Side chain substitutions in a minibinder for a Paraglaciecola protein

The target is a transporter substrate-binding domain-containing protein from Paraglaciecola.

Target sequence: MEIEILPMPFARRIKELRQGNLDLLVGLQREDDEQDEVVYIAPSYETLRHTFFMRKPDIVQLVNFNDLRTLRIGVTRNAKYFERFNRETELIMVPVSTLAQKVALLQKGRIDTFIHFQESALPLIRDMGLQDAIVLAQYQPIEVNNYYVTISQNSPLFKQKHLVETAVREAIANGEFATIRREHYLSLAD

Starting minibinder sequence: MKELKIKKPTNSLNFKIAEKLVEGLLDLEDVEEVEVVVYGEKALFILRKKNGKIKIFIDEEKE

In silico complex, binder last:
């Protein structure tokens, strides 16, 4: 099967799912409130943790959440992080578009820290040769993000959701998703 | 058993998860053809059936 790249606006994928124009979505986080017309297939297939990254000599400046109040914090524009962080109104947030931009600002001293998924940031930092210069802060948030396979309640697939549930549960129970995750993150480390 | 061959797979985790899920669905549904459209780290799987289709979207925009 040949694959072609088609331009598509991605801002509406949740709306398309709710309307039944998409039947299933892989990669949806559970929000605080349930979304009407969407079924989240339990259990989650992936759990990620947001962490803070700093220049190595400065890690003692961020040992708990309240230390953030004195720091300039690189964030990805329009990103959601963990709930306590998302609710803050007094932090100095510096929005950028990419992880690479966060790293560049940190190296230039334009920010004091940035927040990102540990699982995706560490391999990129290593690939850039910066693993000895940019490290995890001492503050390690305990909050996690869970990612789900989801089905539209307005899809014919909803009448067969038990088949999707079985496929997800079996892939978890027999270790297939765990193997895919492990191999994926190992491939990023080099 | 139907085999899924992808010419230019993405390296995203969610693509790999979706690929495994689709393989399970192929055994359980009367699917005649699978089309995959890749958009960087995102993809759309279109499972074509005799009477309709199933559209599966993946999103791998990581922070």
């Amino acid at each position: 099967m040949e694959i072609e790249i088609l331009p598509m606006p991605f801002a509406r994928r949740i709306k398309e799912l709710r309307q039944g124009n998409l039947d299933l979505l892989v990669g949806l986080q559970r929000e605080d409130d349930e979304q009407d017309e969407v079924v989240y297939i339990a259990p989650s297939y992936e759990t990620l943790r947001h962490t803070f990254f700093m220049r190595k000599p400065d890690i003692v400046q961020l040992v708990n959440f309240n230390d953030l109040r004195t720091l300039r914090i690189g964030v990805t524009r329009n990103a959601k992080y963990f709930e306590r962080f998302n609710r803050e109104t007094e932090l100095i947030m510096v929005p950028v578009s990419t992880l690479a931009q966060k790293v560049a600002l940190l190296q230039k001293g334009r920010i004091d820290t940035f927040i990102h998924f540990q699982e995706s940031a560490l391999p990129l930092i290593r690939d850039m040769g910066l693993q000895d210069a940019i490290v995890l802060a001492q503050y390690q948030p305990i909050e996690v993000n869970n990612y789900y396979v989801t089905i539209s309640q307005n899809s014919p697939l909803f009448k067969q959701k038990h088949l999707v549930e079985t496929a997800v549960r079996e892939a978890i129970a027999n270790g297939e998703f765990a193997t895919i995750r492990r191999e994926h993150y190992l491939s990023l480390a080099d | 058993m139907k085999e899924l061959k992808i010419k230019k797979p993405t390296n995203s985790l969610n693509f790999k998860i979706a690929e495994k899920l689709v393989e399970g669905l192929l055994d359980l549904e009367d699917v005649e053809e699978v089309e995959v459209v890749v958009y960087g780290e995102k993809a759309l799987f279109i499972l074509r059936k005799k009477n309709g289709k199933i559209k599966i979207f993946i999103d791998e925009e990581k922070e």

All structures and binding outcomes here are computed predictions, and none has been measured.

The starting design is the first parent. In its third strand, Ile54 rests against the target's Asp23 and Leu157. Is it a worse binder after changing isoleucine 54 to methionine? Yes, it is predicted to bind far worse. No reliable complex emerges, so there are no new contacts to inspect. Perhaps the longer, more flexible methionine supports the strand less well than branched isoleucine.

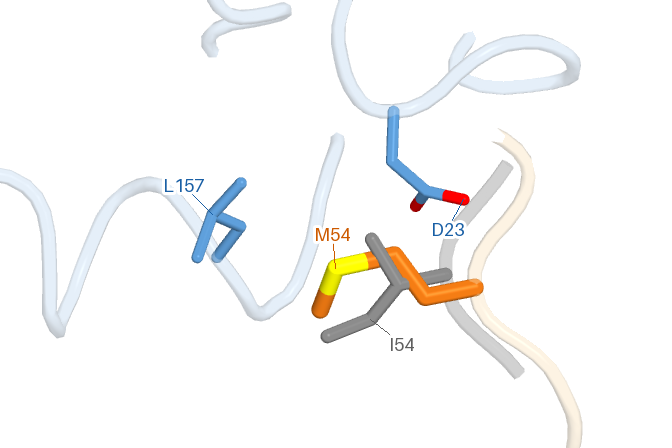
Isoleucine 54 (gray) to methionine (orange), with the target's Asp23 and Leu157 in blue. Each close-up shows one of several predicted models, with close polar atoms joined by dashes; the text counts only contacts that most of the models share.

On the binder's helix, Asn14 touches the target's Val26 and hydrogen bonds to its Tyr45. Would the design bind better or worse after changing asparagine 14 to tyrosine? Worse than the parent, the prediction says. Tyrosine only grazes the target's Tyr147 and Arg181, and contacts gained by the binder's tail apparently cannot make up for the lost hydrogen bond and reduced helix packing.

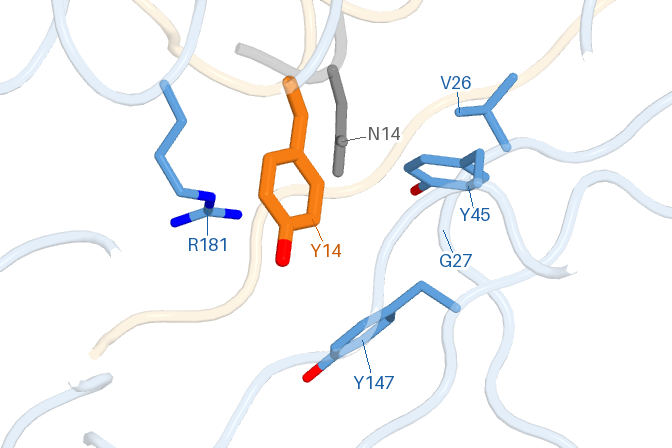
Asparagine 14 to tyrosine, with the target's Val26, Tyr45, Tyr147 and Arg181.

Next door, the binder's Leu13 nestles among the target's Glu46, Ile180, Arg181, His184 and Tyr185. Is it true that changing leucine 13 to histidine would impair recognition? True, predicted recognition is badly impaired, and the binder has no dependable placement. A polar ring probably fits poorly against the nonpolar parts of these side chains.

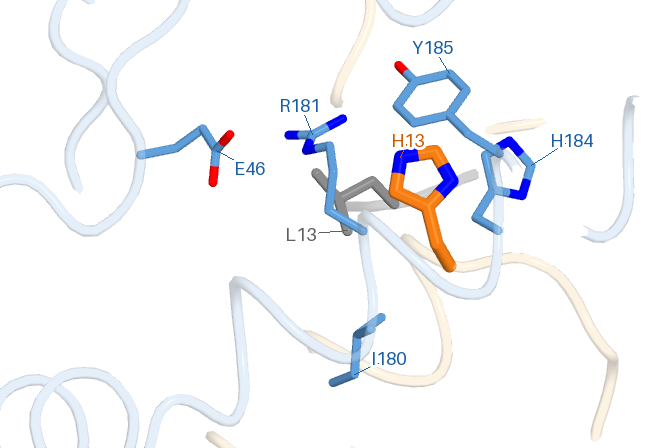
Leucine 13 to histidine, with the target's Glu46, Ile180, Arg181, His184 and Tyr185.

The binder's last residue, Glu63, lies against the target's Thr76, Tyr81 and His116. Is binding weaker or stronger on changing glutamate 63 to aspartate? Neither, as modelled, so the parent stays. The shorter aspartate makes no lasting contact, while the binder's Lys55 gains a salt bridge to the target's Glu4. The original contacts may matter little, or gains elsewhere may offset them.

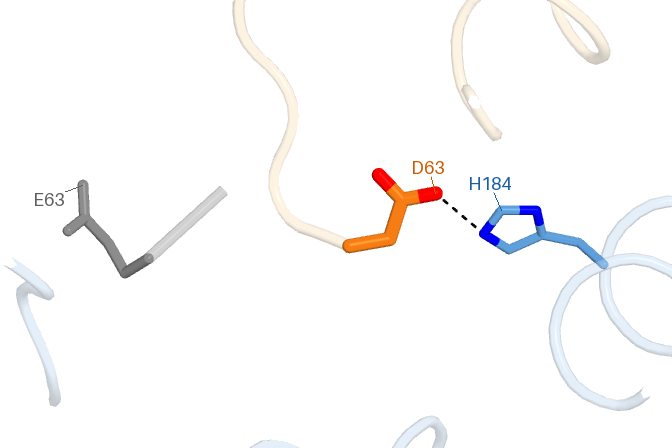
Glutamate 63 to aspartate, with the target's His184 and the parent overlaid on the new pose.

Back on the helix, the parent's Asn14 still meets the target's Val26 and Tyr45. Is the design a worse binder than its parent after changing asparagine 14 to leucine? Yes, a far worse one in the prediction, with no convincing bound arrangement. Leucine is similar in size but its side chain cannot hydrogen bond. Together with the tyrosine result, this suggests a need for a compact polar group.

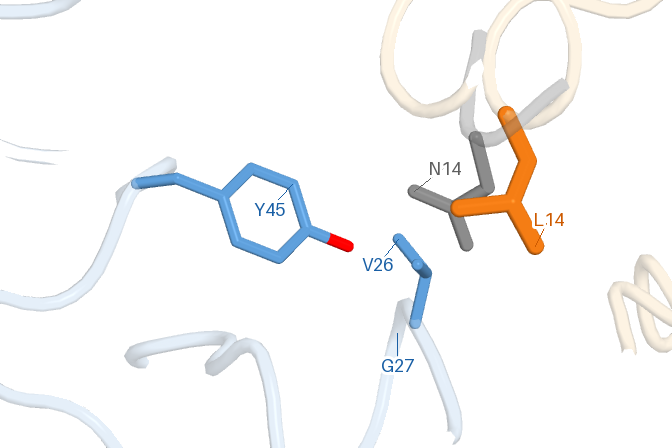
Asparagine 14 to leucine, with the target's Val26, Gly27 and Tyr45.

In the binder's second strand, Lys42 leans on the target's Phe10, close to the like charge of its Arg13. Would the design bind better or worse after changing lysine 42 to valine? Worse, by the prediction. Valine finds no consistent partner, and the binder shifts on the target. In this parent, lysine's reach may be worth more than the repulsion costs.

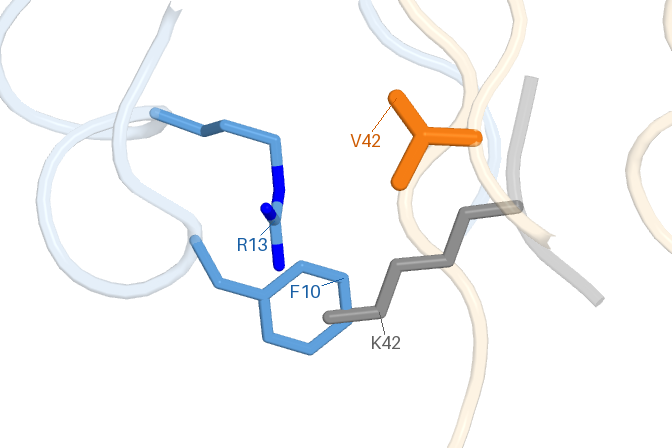
Lysine 42 to valine, with the target's Phe10 and Arg13.

Leu21, on the binder's helix, contacts Leu24 and Val149 in the target's strands. Is it true that changing leucine 21 to phenylalanine would harm recognition? True, computed recognition falls sharply, and no trustworthy complex forms. Both residues are hydrophobic, so the likely problem is a rigid ring too bulky for the space.

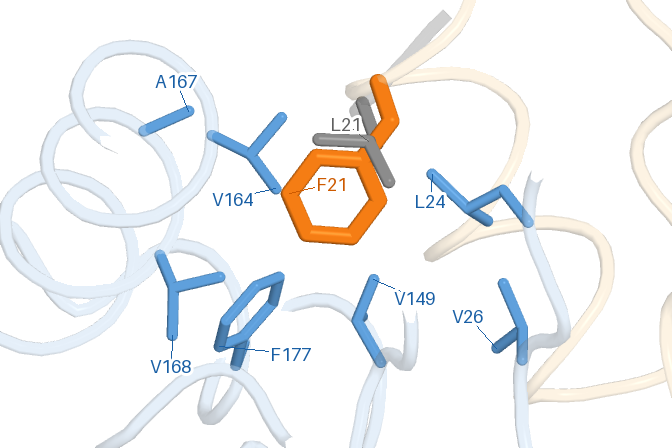
Leucine 21 to phenylalanine, with target residues including Leu24, Val149, Val164 and Phe177.

Asp59, in the binder's third strand, forms a salt bridge with the target's Arg13. Does changing aspartate 59 to tyrosine leave binding weaker or stronger? Neither is expected, and the parent is kept. Tyrosine settles against the target's Phe10 and makes a backbone hydrogen bond with its Val26, plausibly a fair trade for the salt bridge.

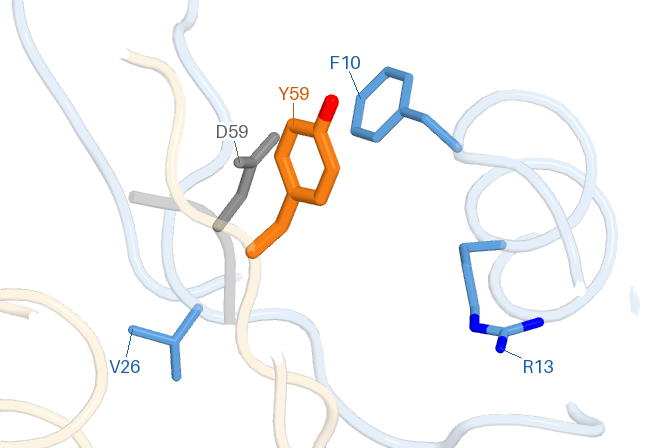
Aspartate 59 to tyrosine, with the target's Phe10, Arg13 and Val26.

On the same binder strand, Phe57 touches the target's Phe10, Arg13, Leu22 and Leu25, and pairs backbone to backbone with the target's Leu24 and Val26. Is the binder worse after changing phenylalanine 57 to leucine? Yes, it is predicted to bind worse. Leucine keeps the backbone pairing and the leucine contacts but misses Phe10 and Arg13, suggesting that the ring's breadth matters.

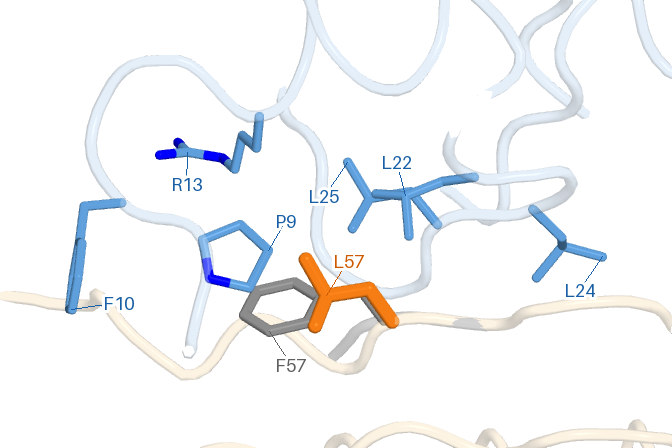
Phenylalanine 57 to leucine, with the target's Phe10, Arg13, Leu22 and Leu25.

In the loop after the binder's helix, Glu29 just brushes the target's Gln160 and Leu163. Would binding be better or worse after changing glutamate 29 to leucine? Better, as modelled, and this design becomes the parent. Leucine packs against both residues and the target's Leu157, while the binder's Leu25 gains contact with the target's Ala167. A nonpolar side chain probably covers this leucine-rich patch better than a charged one.

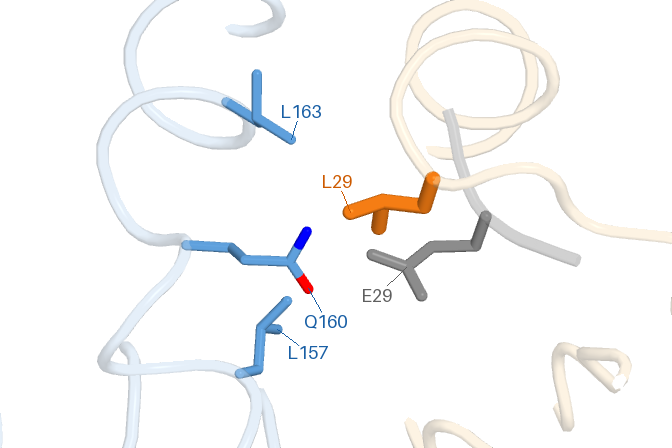
Glutamate 29 to leucine, with the target's Leu157, Gln160 and Leu163.

Ile58, in the new parent's third strand, makes only glancing contact with the target's Val26. Is it true that changing isoleucine 58 to valine would impair recognition? Not true; predicted recognition improves, and Val58 joins Leu29 in the parent. Valine touches Val26 just as lightly, so the local contacts do not explain the gain. Elsewhere some packing is lost, and the binder's Lys53 gains a salt bridge to the target's Glu4.

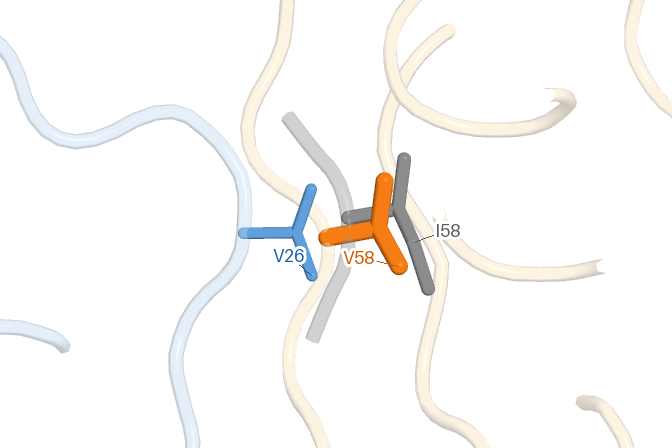
Isoleucine 58 to valine, with the target's Val26.

In this updated parent, Lys42 still rests on the target's Phe10. Weaker or stronger: the design that now changes lysine 42 to valine? Neither, according to the prediction, so lysine stays. Valine again holds no contact, but the binder's Ile17, Tyr39 and Glu63 gain some, which may compensate. The cost of a substitution seems to depend on the parent that receives it.

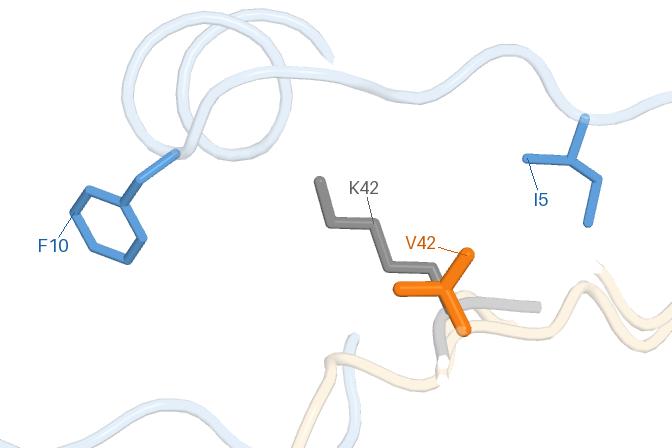
Lysine 42 to valine, with the target's Ile5 and Phe10.

The binder's Leu13 remains between the target's Glu46 and the helix bearing Ile180, Arg181, His184 and Tyr185. Is the design worse than its parent after changing leucine 13 to glutamate? Yes, its computed binding is worse. Glutamate packs only against His184 and sits near the like charge of Glu46, and the binder's Lys16 loses its hydrogen bond to His184. As with histidine, lost nonpolar packing is a likely cause.

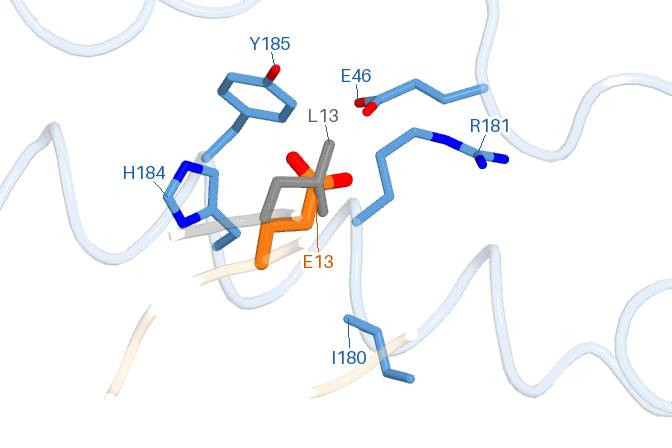
Leucine 13 to glutamate, with the target's Glu46, Ile180, Arg181, His184 and Tyr185.

Farther along the binder's helix, Leu25 lies on the target's Val164 and Ala167. Would the minibinder bind better or worse after changing leucine 25 to aspartate? Far worse, in the prediction. Aspartate keeps Ala167, loses Val164 and approaches the target's Glu170, while the binder's Leu29 parts from the target's Leu157. Charge repulsion probably compounds the loss of hydrophobic contact.

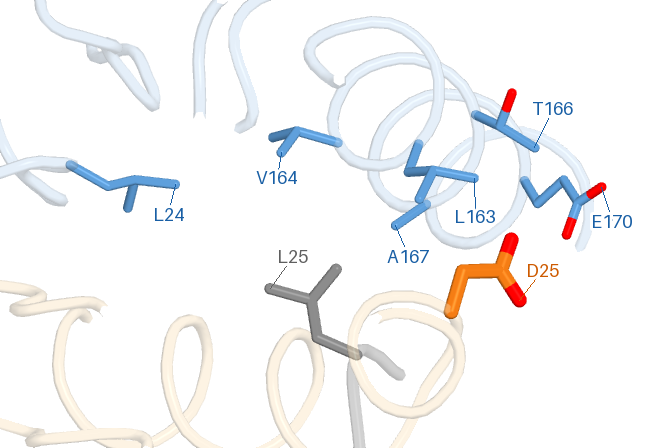
Leucine 25 to aspartate, with target residues including Val164, Ala167 and Glu170.

The parent's Phe57 still spans the target's Phe10, Arg13, Leu22 and Leu25. Is it true that changing phenylalanine 57 to isoleucine would hurt recognition? True, modelled recognition suffers greatly. The binder docks differently, with Ile57 touching the target's Leu6 and pairing with the backbone of its Glu4 instead of Leu24 and Val26. Neither smaller aliphatic residue appears able to stand in for the ring.

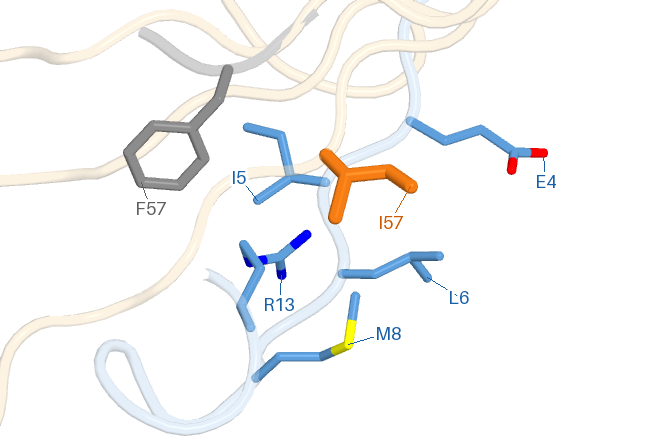
Phenylalanine 57 to isoleucine, with the target's Glu4, Leu6 and Arg13 and the parent overlaid on the new pose.

In the binder's tail, Glu61 scarcely reaches the target's His184. Is binding weaker or stronger on changing glutamate 61 to isoleucine? Stronger, as predicted, and the substitution is kept. Isoleucine tucks against the target's Leu48, Phe117 and Tyr147, probably giving the tail a hydrophobic anchor that glutamate could not provide.

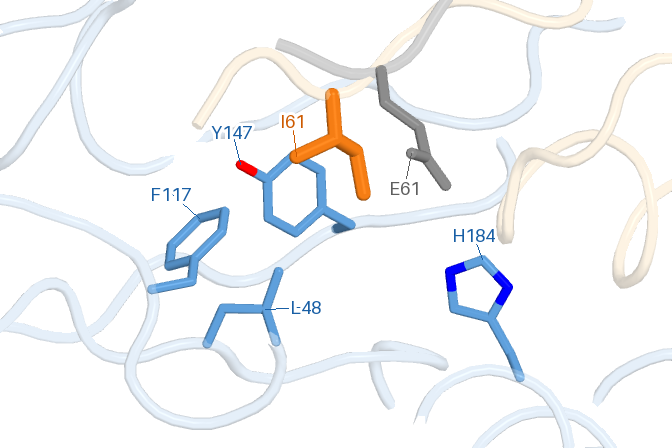
Glutamate 61 to isoleucine, with the target's Leu48, Phe117, Tyr147 and His184.

The best design overall combines glutamate 29 to leucine, isoleucine 58 to valine and glutamate 61 to isoleucine. It is predicted to bind far better than the starting design, and its interface is modelled with confidence.

Final sequence: MKELKIKKPTNSLNFKIAEKLVEGLLDLLDVEEVEVVVYGEKALFILRKKNGKIKIFVDEIKE

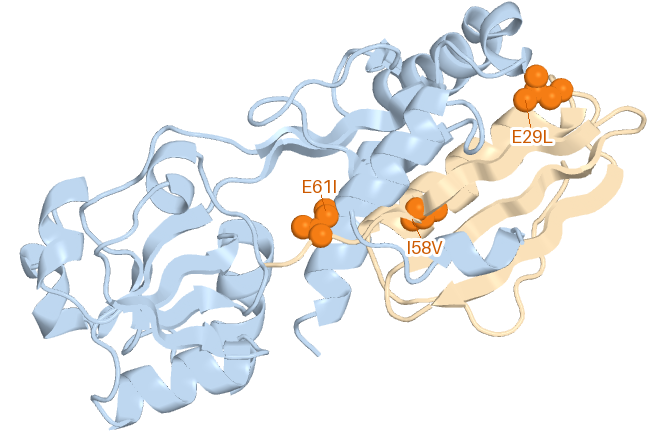
The final complex, with the target in pale blue, the binder in pale orange and the substituted Leu29, Val58 and Ile61 as orange spheres.

For this target, the predictions favor a binder whose third strand pairs through Lys55 and Phe57 with the backbone of the target's Asp23, Leu24 and Val26, with an aromatic ring at 57 and, for unclear reasons, valine at 58. On the binder's helix they favor leucines at 13, 21 and 25, and an asparagine at 14 that hydrogen bonds to the target's Tyr45. Hydrophobic loop residues extend the interface, with the binder's Leu29 beside the target's Leu157 and the binder's Ile61 against the target's Leu48, Phe117 and Tyr147.

Binder positions 59 and 63 tolerate the substitutions tried, and lysine is the safer choice at 42. The predictions argue against polar or charged side chains at 13 and 25, especially acids near the target's Glu46 and Glu170. They also disfavor a bulky ring at 21, methionine in place of isoleucine at 54, and a large or nonpolar residue at 14.